# Reshaping a helical minibinder against a Carboxydocella protein

The starting design is a 90-residue helical minibinder that lies against a predicted nucleotidyltransferase from Carboxydocella, possibly just one domain of it. All structures and binding outcomes here come from computational prediction, not measurement.

Target sequence: MPERVFLPNWDELRAREQKKIEELQQLGWQKARIIADYLKQQWQVEKVWLIGSLAQGRFGVNSDLDLVISGFKDQQRYFKVLDDCLRLADPFSVDLLLAEELPPGWEKNLRNGVEI

Starting design: SIEELYAAQAALLQDFIAFLRERARRQGAPGLSEADMRAIKQFMRDMVRVFQRNPGKVARILRDPEGAREQLEELLALSRRVFERAVRAQ

Predicted complex (target, then binder):
């Protein structure tokens, strides 16, 4: 019998990639919840939604955390808050949108989002 | 002022390009690779995304930079964080 040659197991390689994606999704949700707690506690934000690819189960290595918030009153501090969110989200990037000022076409994204 | 904001953004872009050029030099490359050019484009998009998402807030700073000094400084700090993360990602 010929000696066994090590060949890549394509099913195992796919399972490792899926596990990496699932770990990124878990980390993304963890970061989103940390940010939501920060926003509610420090800035008295009323509600936070996670939208976009993470909420839709399509999160990947270059995906952002897309957050919509309501009841943010200290708008003169918006860039400070966004900077803090970016720090807390590391390694992910963050989009922080105000529900009261959503760009045109984002209403569907909010409807399909998850309140956290 | 608008000039101060643009100068700070331009300086960060120049610093990022210099970082990539120094890395390329250390690796013996003749110049920036296609991957380096993609990283520069991504950095530029990340720097301007705040403006694209928040045009009213940026406009208020630009119309009254003295009255919005704290907001301008916070915007500049955010831009620096985007730079630091872009460098770390390389």
């Amino acid at each position: 019998m010929p000696e066994r040659v090590f060949l890549p197991n394509w099913d195992e390689l796919r399972a490792r990639e899926q596990k990496k994606i699932e770990e990124l999704q878990q980390l993304g949700w963890q970061k989103a919840r940390i940010i939501a707690d920060y926003l509610k506690q420090q800035w008295q934000v009323e509600k936070v939604w996670l939208i976009g690819s993470l909420a839709q189960g399509r999160f990947g290595v270059n995906s952002d955390l897309d957050l919509v918030i309501s009841g943010f009153k200290d708008q003169q501090r918006y860039f400070k808050v966004l900077d803090d969110c970016l720090r807390l989200a590391d390694p992910f990037s963050v989009d922080l949108l105000l529900a009261e000022e959503l760009p045109p076409g984002w209403e569907k994204n909010l409807r399909n989002g998850v309140e956290i | 002022s608008i000039e101060e904001l643009y100068a700070a953004q331009a300086a960060l872009l120049q610093d990022f390009i210099a970082f990539l050029r120094e890395r390329a030099r250390r690796q013996g490359a003749p110049g920036l690779s296609e991957a380096d050019m993609r990283a520069i484009k991504q950095f530029m998009r990340d720097m301007v995304r705040v403006f694209q998402r928040n045009p009213g807030k940026v406009a208020r700073i630009l119309r009254d930079p003295e009255g919005a000094r704290e907001q301008l400084e916070e915007l500049l700090a955010l831009s620096r964080r985007v730079f630091e993360r872009a460098v770390r990602a390389q």

Binder helices 2, 3 and 4 surround the target's Phe79, touching it through Val50, Lys57, Ile61, Glu74, Leu75 and the loop residue Asn54. On one side, binder Arg49 and Arg53 reach target aspartates. On the other, helix 4 runs along the target helix spanning Tyr78 to Arg87 and on to the following loop. All substitutions are in the binder.

## Mutant 1

Q: Binder Arg49 forms salt bridges with target Asp64 and Asp95, and Arg53 with Asp95. What happens with tryptophan in place of Arg49 and phenylalanine in place of Arg53?

A: Predicted affinity is far lower. Neither ring finds a steady contact, the binder shifts, and its Val50, Asn54 and Lys57 leave target Phe79. Uncharged rings probably cannot replace arginines facing acidic residues.

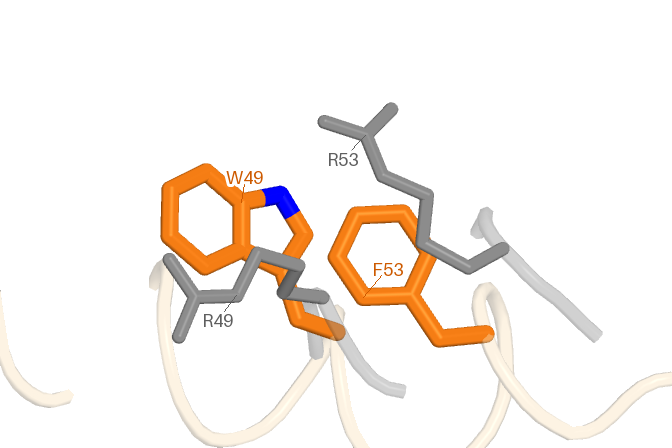
Tryptophan and phenylalanine in place of Arg49 and Arg53, with old side chains gray, new ones orange, and target residues (blue elsewhere) too distant to draw. In every panel, a dashed line is a polar contact in that particular model; the text goes by what most predictions agree on, which may be fewer bonds.

## Mutant 2

Q: Binder Arg53 pairs with target Asp95, Asn54 touches Tyr78 and Phe79, Leu75 meets Phe79, and Arg85 grips Asp90 and nearby backbone. How does the design fare with tyrosine in place of Arg53, serine of Asn54, isoleucine of Leu75 and tryptophan of Arg85?

A: It is predicted to bind far worse. No reliable pose emerges, so contacts cannot explain the loss.

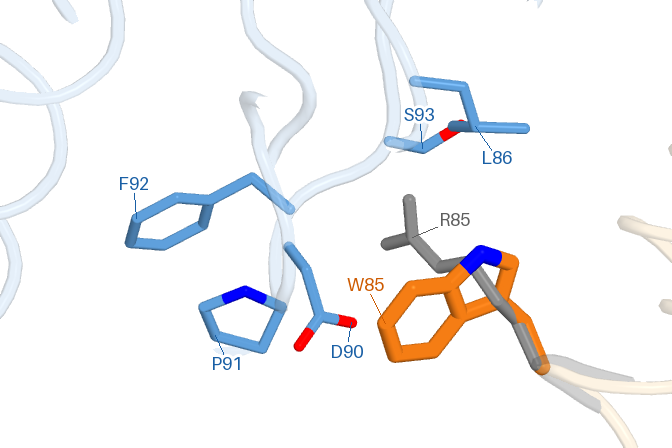
Tryptophan in place of Arg85, overlaid on the earlier pose near target Leu86 and Asp90.

## Mutant 3

Q: Binder Glu74 pairs with target Arg77 and touches Phe79 and Lys80, while Arg88 pairs with Asp90. What follows from aspartate in place of Glu74 and glutamate in place of Arg88?

A: The pair is predicted to stabilize the complex, and this becomes the best design so far. Asp74 keeps the salt bridge and the packing on Phe79 and Lys80, and binder Glu70 now also rests against target Arg77. The shorter acid may fit more snugly, but neither substitution is isolated. Glu88 faces a like charge in Asp90 and binder Lys57 loses its bridge to target Glu101, so the contacts explain the gain poorly.

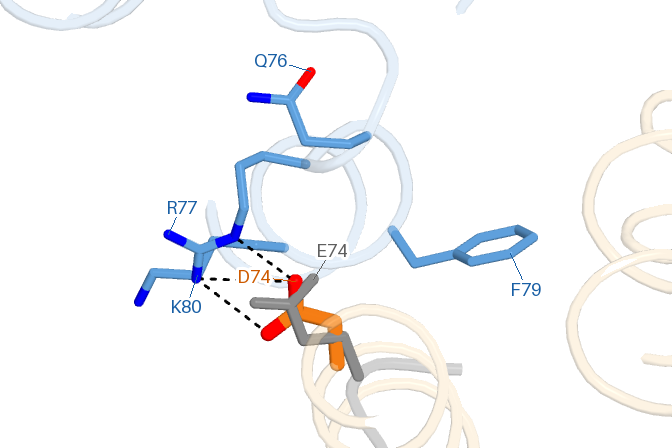
Aspartate in place of Glu74, beside target Arg77, Phe79 and Lys80.

## Mutant 4

Q: Binder Arg49 pairs with target Asp64 and Asp95, Leu75 touches Phe79, Leu78 lies on Leu82 and Asp83, and Arg81 meets Asp83, Leu86 and Arg87. What about tyrosine in place of both Arg49 and Arg81, isoleucine of Leu75 and methionine of Leu78?

A: These are predicted to destabilize the complex greatly, leaving its arrangement uncertain. Removing arginines from two acidic sites is a plausible cause.

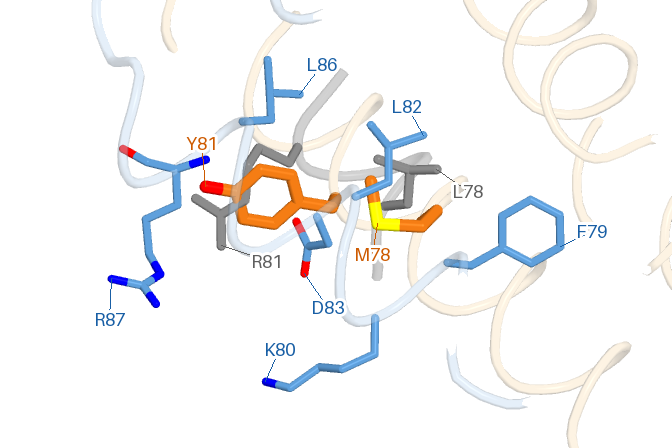
Tyrosine in place of Arg81 and methionine of Leu78, overlaid on the earlier pose near target Leu82, Asp83 and Leu86.

## Mutant 5

Q: Binder Arg49 pairs with target Asp64 and Asp95, while Arg85 pairs with Asp90 and hydrogen-bonds to the Leu86 and Phe92 backbone. What do lysine in place of Arg49 and aspartate in place of Arg85 do?

A: Predicted affinity drops sharply. Lys49 holds only Asp64, and Asp85 has no steady partner, probably being short and repelled by Asp90.

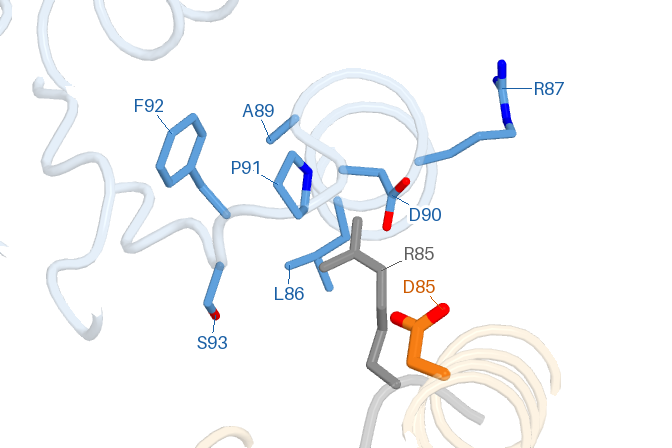
Aspartate in place of Arg85, near target Leu86, Asp90 and Phe92.

## Mutant 6

Q: Binder Asp74 pairs with target Arg77, Ala77 grazes Asp83, Leu78 lies on Leu82, and Arg81 pairs with Asp83. What results from threonine in place of Asp74, methionine of Ala77, tyrosine of Leu78 and alanine of Arg81?

A: The mutant is predicted to bind much worse and has no dependable pose. Helix 4 may suffer from losing charged partners for both Arg77 and Asp83.

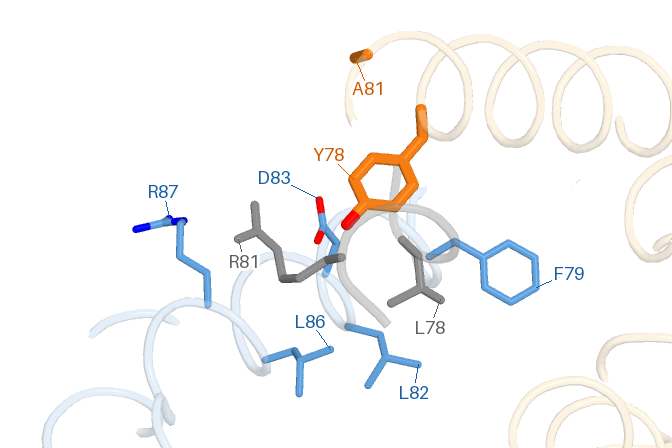
Tyrosine in place of Leu78 and alanine of Arg81, overlaid on the earlier pose near target Leu82, Asp83 and Leu86.

## Mutant 7

Q: Binder Asn54 touches target Tyr78 and Phe79, and Arg85 reaches Leu86 and the Asp90 loop. What is the effect of tryptophan in place of Asn54 and leucine in place of Arg85?

A: A large destabilization is predicted, without a trustworthy pose. Tryptophan may be awkward in the binder's loop, though the two effects cannot be separated.

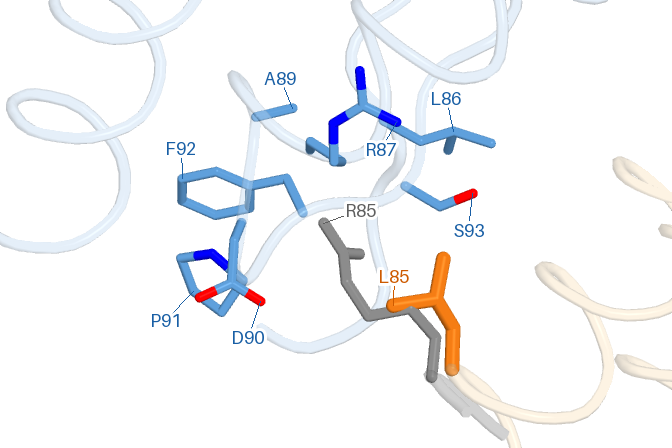
Leucine in place of Arg85, near target Leu86, Asp90 and Pro91.

## Mutant 8

Q: Binder Arg49 pairs with target Asp64 and Asp95, Lys57 touches Tyr78 and Phe79, Asp74 pairs with Arg77, and Leu78 lies on Leu82 and Asp83. What happens with glutamate in place of Arg49, aspartate of Lys57, serine of Asp74 and tyrosine of Leu78?

A: Predicted affinity is much lower. The binder shifts: Glu49 moves to target Phe79, Asp57 disengages, Ser74 misses Arg77, and Arg53 loses Asp95. Binder Tyr78 additionally reaches Leu86, but the broken salt bridges probably matter more.

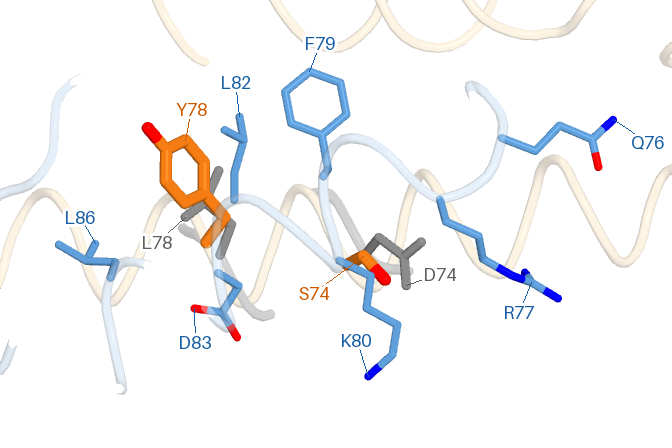
Tyrosine in place of Leu78 and serine of Asp74, along target Arg77, Phe79, Leu82 and Leu86.

## Mutant 9

Q: Binder Leu78 rests on target Leu82 and Asp83, and Val82 brushes Leu86. How do proline in place of Leu78 and methionine in place of Val82 fare?

A: The design is predicted to bind far worse, with its placement unresolved. Proline lacks a backbone NH and probably disrupts helix 4.

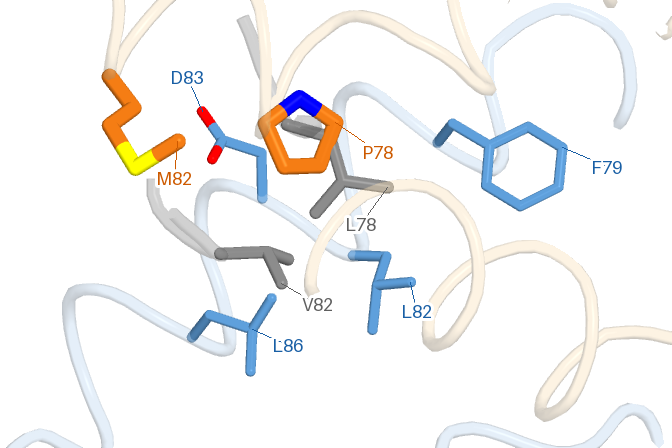
Proline in place of Leu78 and methionine of Val82, near target Leu82, Asp83 and Leu86.

## Mutant 10

Q: Binder Asn54 contacts target Tyr78 and Phe79, and Arg85 contacts Leu86 and the Asp90 loop. What about valine in place of Asn54 and tyrosine in place of Arg85?

A: Together they are predicted to destabilize the complex strongly. Val54 keeps both aromatic contacts, Tyr85 keeps only Leu86, and binder Arg81 loses Leu86 and the Asp83 backbone. Tyrosine may unsettle helix 4, or valine may strain the binder's loop.

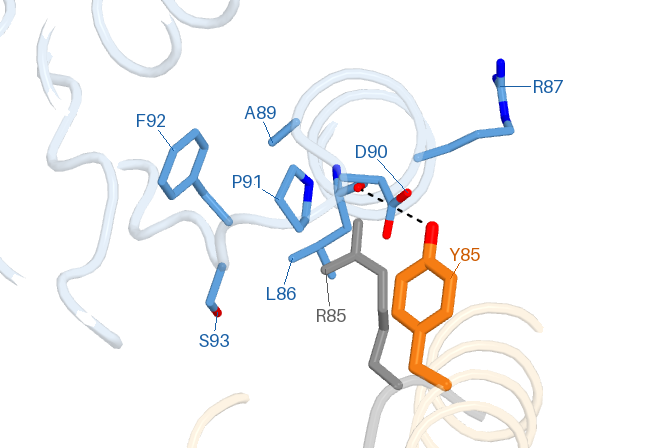
Tyrosine in place of Arg85, near target Leu86 and Asp90.

## Mutant 11

Q: Binder Arg49 pairs with target Asp64 and Asp95, and Leu78 covers Leu82 and Asp83. What comes of glutamate in place of Arg49 and lysine in place of Leu78?

A: Predicted affinity falls steeply, and no clear pose remains. Glutamate would face two acids and lysine would bring charge against a leucine, both likely costs.

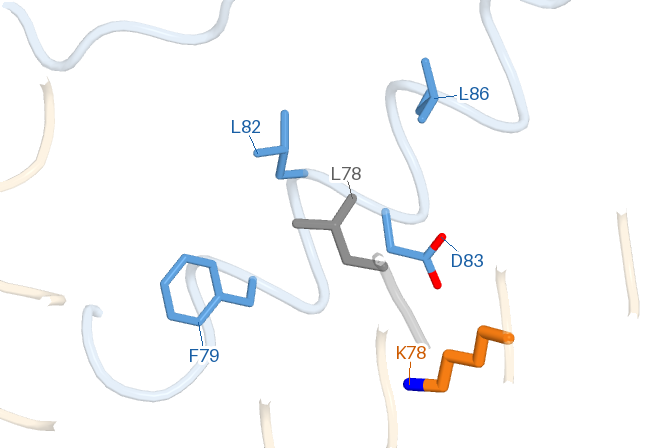
Lysine in place of Leu78, overlaid on the earlier pose near target Leu82 and Asp83.

## Mutant 12

Q: Binder Arg49 and Arg53 share target Asp95, Val50 touches Phe79, and Gln71 touches Gln76. What follows from lysine in place of Arg49, tryptophan of Val50, histidine of Arg53 and serine of Gln71?

A: This mutant is predicted to bind much worse. Lys49 bridges both Asp64 and Asp95, but His53 merely lies against Asp95 and Leu97. Trp50 meets Leu82 instead of Phe79, and Ser71 makes only glancing contact. A lost salt bridge and a looser hold on Phe79 may both contribute.

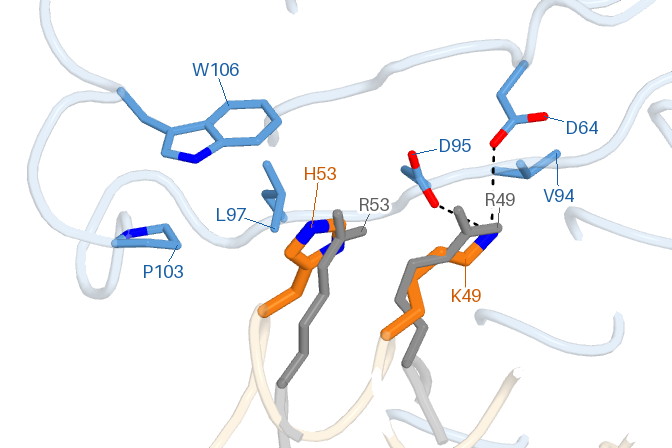
Histidine in place of Arg53 and lysine of Arg49, near target Asp64, Asp95 and Leu97.

## Mutant 13

Q: Binder Asn54 sits against target Tyr78 and Phe79, and Leu78 against Leu82 and Asp83. What does aspartate in place of both Asn54 and Leu78 do?

A: It is predicted to destabilize the complex severely. The binder sits differently and neither aspartate keeps a contact. Negative charge probably suits neither the aromatic patch nor the neighborhood of Asp83.

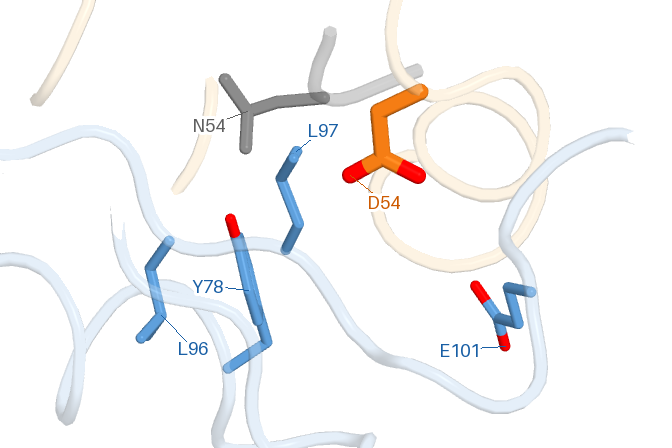
Aspartate in place of Asn54, with the old binder overlaid on the new pose, near target Tyr78, Leu97 and Glu101.

## Mutant 14

Q: Binder Gln14 has no steady target contact, Gln71 touches target Gln76, Asp74 pairs with Arg77, and Ala77 grazes Asp83. What happens with arginine in place of Gln14, aspartate of Gln71, glutamate of Asp74 and proline of Ala77?

A: Predicted affinity is far lower. The pose changes, and none of the new residues holds the target. Glu74 made good contacts in the starting design, so proline within helix 4 is a likelier cause.

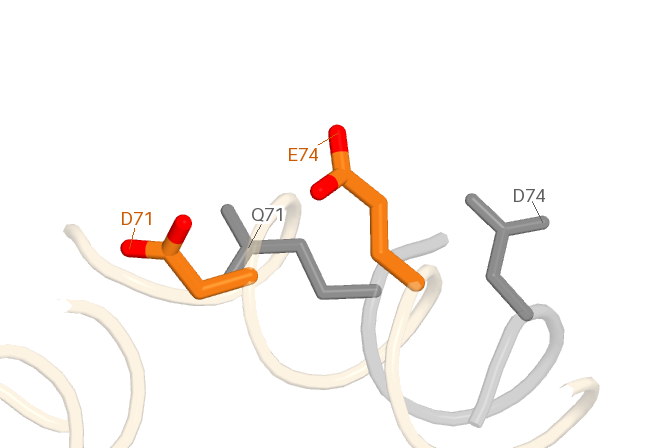
Glutamate in place of Asp74 and aspartate of Gln71, with the old binder overlaid on the new pose and no target residue near enough to draw.

## Mutant 15

Q: Binder Asn54 touches target Tyr78 and Phe79, and Glu70 pairs with Arg77. How does the design respond to phenylalanine in place of Asn54 and aspartate in place of Glu70?

A: It is predicted to bind far worse. Phe54 keeps only Tyr78, and Asp70 loses Arg77, probably for lack of reach.

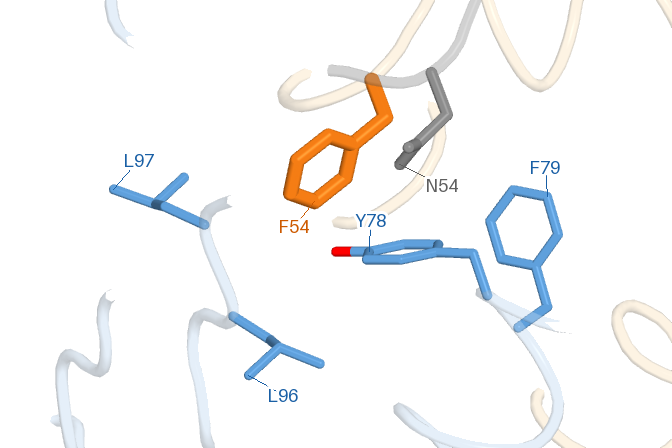
Phenylalanine in place of Asn54, near target Tyr78 and Phe79.

## Mutant 16

Q: Binder Lys57 lies on target Tyr78 and Phe79, and Arg85 holds Leu86 and the Asp90 loop. What about alanine in place of Lys57 and methionine in place of Arg85?

A: Predicted affinity is about the same, and the best design so far stands. Ala57 still touches Phe79, Met85 rests on Leu86 and Ser93, and binder Leu78 gains Phe79. New packing may offset the lost polar bonds, so neither original charge appears indispensable.

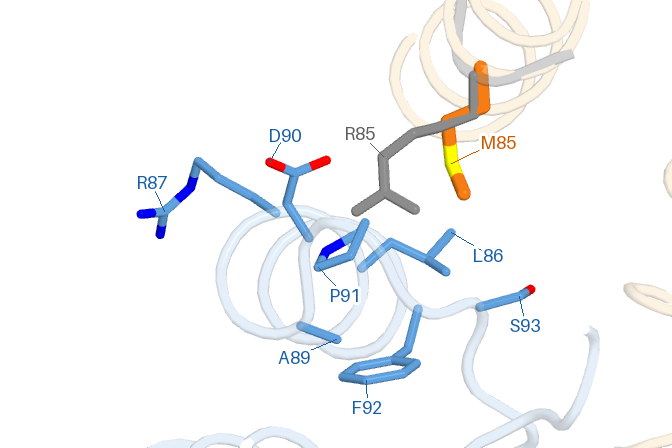
Methionine in place of Arg85, near target Leu86, Asp90 and Ser93.

## Mutant 17

Q: Binder Arg49 pairs with target Asp64 and Asp95, Glu70 pairs with Arg77, and Ala77 and Val82 brush Asp83 and Leu86 respectively. What results from tryptophan in place of Arg49, glutamine of Glu70, leucine of Ala77 and phenylalanine of Val82?

A: The set is predicted to destabilize the complex. Trp49 and Gln70 still touch Asp95 and Arg77 but form no salt bridges. Leu77 adds little, and the packing of Phe82 on Leu86 apparently does not compensate.

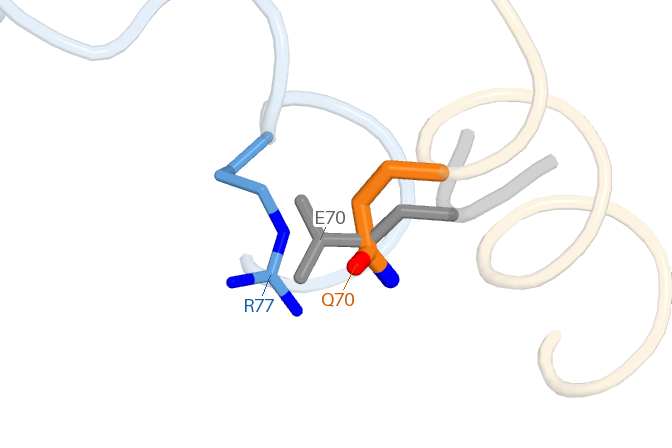
Glutamine in place of Glu70, beside target Arg77.

## Mutant 18

Q: Binder Asp74 contacts target Arg77, Phe79 and Lys80, and Ala77 grazes Asp83. What do serine in place of Asp74 and arginine in place of Ala77 do?

A: Predicted affinity is much lower. The binder adopts another pose in which neither new residue holds the target. Trading an acid for a base near target Arg77 and Lys80 is probably unfavorable.

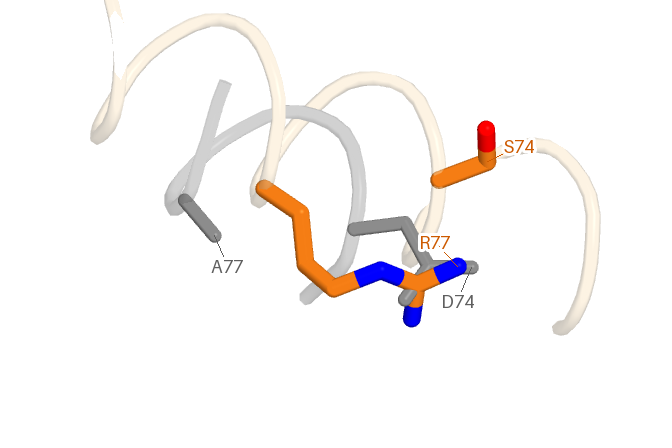
Serine in place of Asp74 and arginine of Ala77, with the old binder overlaid on the new pose and no target residue near enough to draw.

## Mutant 19

Q: Binder Phe51 and Phe83 have no steady target contact, Lys57 touches target Tyr78 and Phe79, and Glu88 lies near Asp90. What happens with leucine in place of both Phe51 and Lys57, methionine of Phe83 and arginine of Glu88?

A: The mutant is predicted to bind better and becomes the best design so far. Leu57 packs against Gln76 and Phe79, and Arg88 regains its salt bridge with Asp90. Binder Val58 gains target Phe79 and Val50 gains Leu82, though Arg85 leaves Leu86. Leu51 and Met83 stay off the interface and may adjust the binder's own packing. Better nonpolar cover and charge matching are plausible reasons, but no substitution can be credited alone.

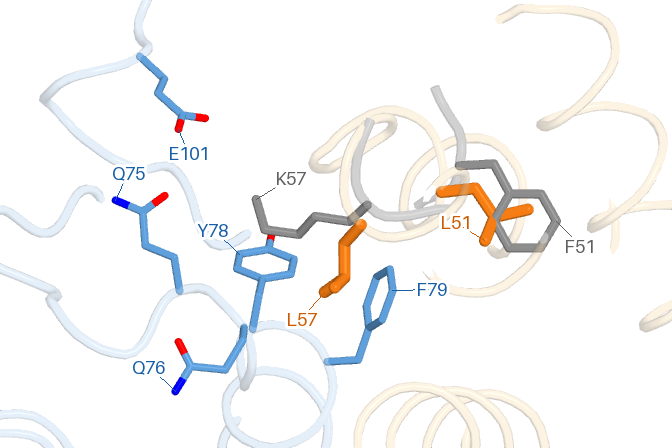
Leucine in place of Lys57 and of Phe51, with target Gln76, Tyr78 and Phe79.

## What this target wants

Mutant 19 is the best overall, with a confidently modelled interface and far higher predicted affinity than the start. It carries Leu51, Leu57, Asp74 and Met83, with Arg88 restored.

Final design: SIEELYAAQAALLQDFIAFLRERARRQGAPGLSEADMRAIKQFMRDMVRVLQRNPGLVARILRDPEGAREQLEDLLALSRRVMERAVRAQ

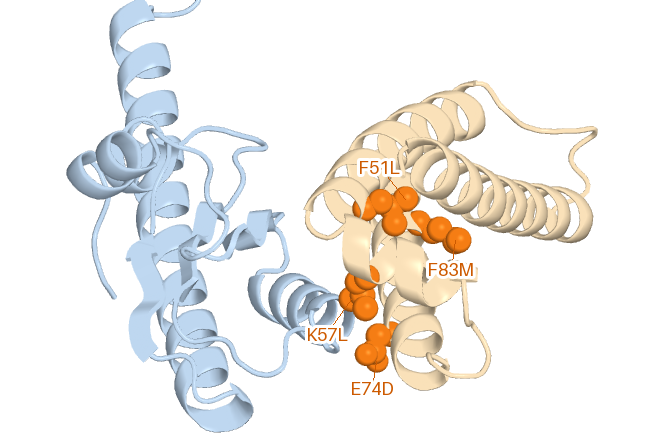
The final complex, with the target pale blue, the binder pale orange and side chains that differ from the start as orange spheres.

Every mutant combines substitutions, so lessons about single positions are inferences. The predictions favor a nonpolar collar around target Phe79 and Leu82, built from binder Val50, Leu57, Val58, Ile61, Leu75 and Leu78, with Asn54 kept against target Tyr78.

Around that collar they favor complementary charges: binder Arg49 and Arg53 toward target Asp64 and Asp95, binder Glu70 and Asp74 toward target Arg77, and binder Arg81 toward target Asp83. Binder Arg85 and Arg88 suit target Asp90, though methionine at 85 and glutamate at 88 are each tolerated alongside another substitution.

The predictions disfavor aromatic rings in place of the interface arginines, acids at binder positions 49 and 85, loss of the acid at 74, replacement of Asn54 or Leu78, and proline within helix 4.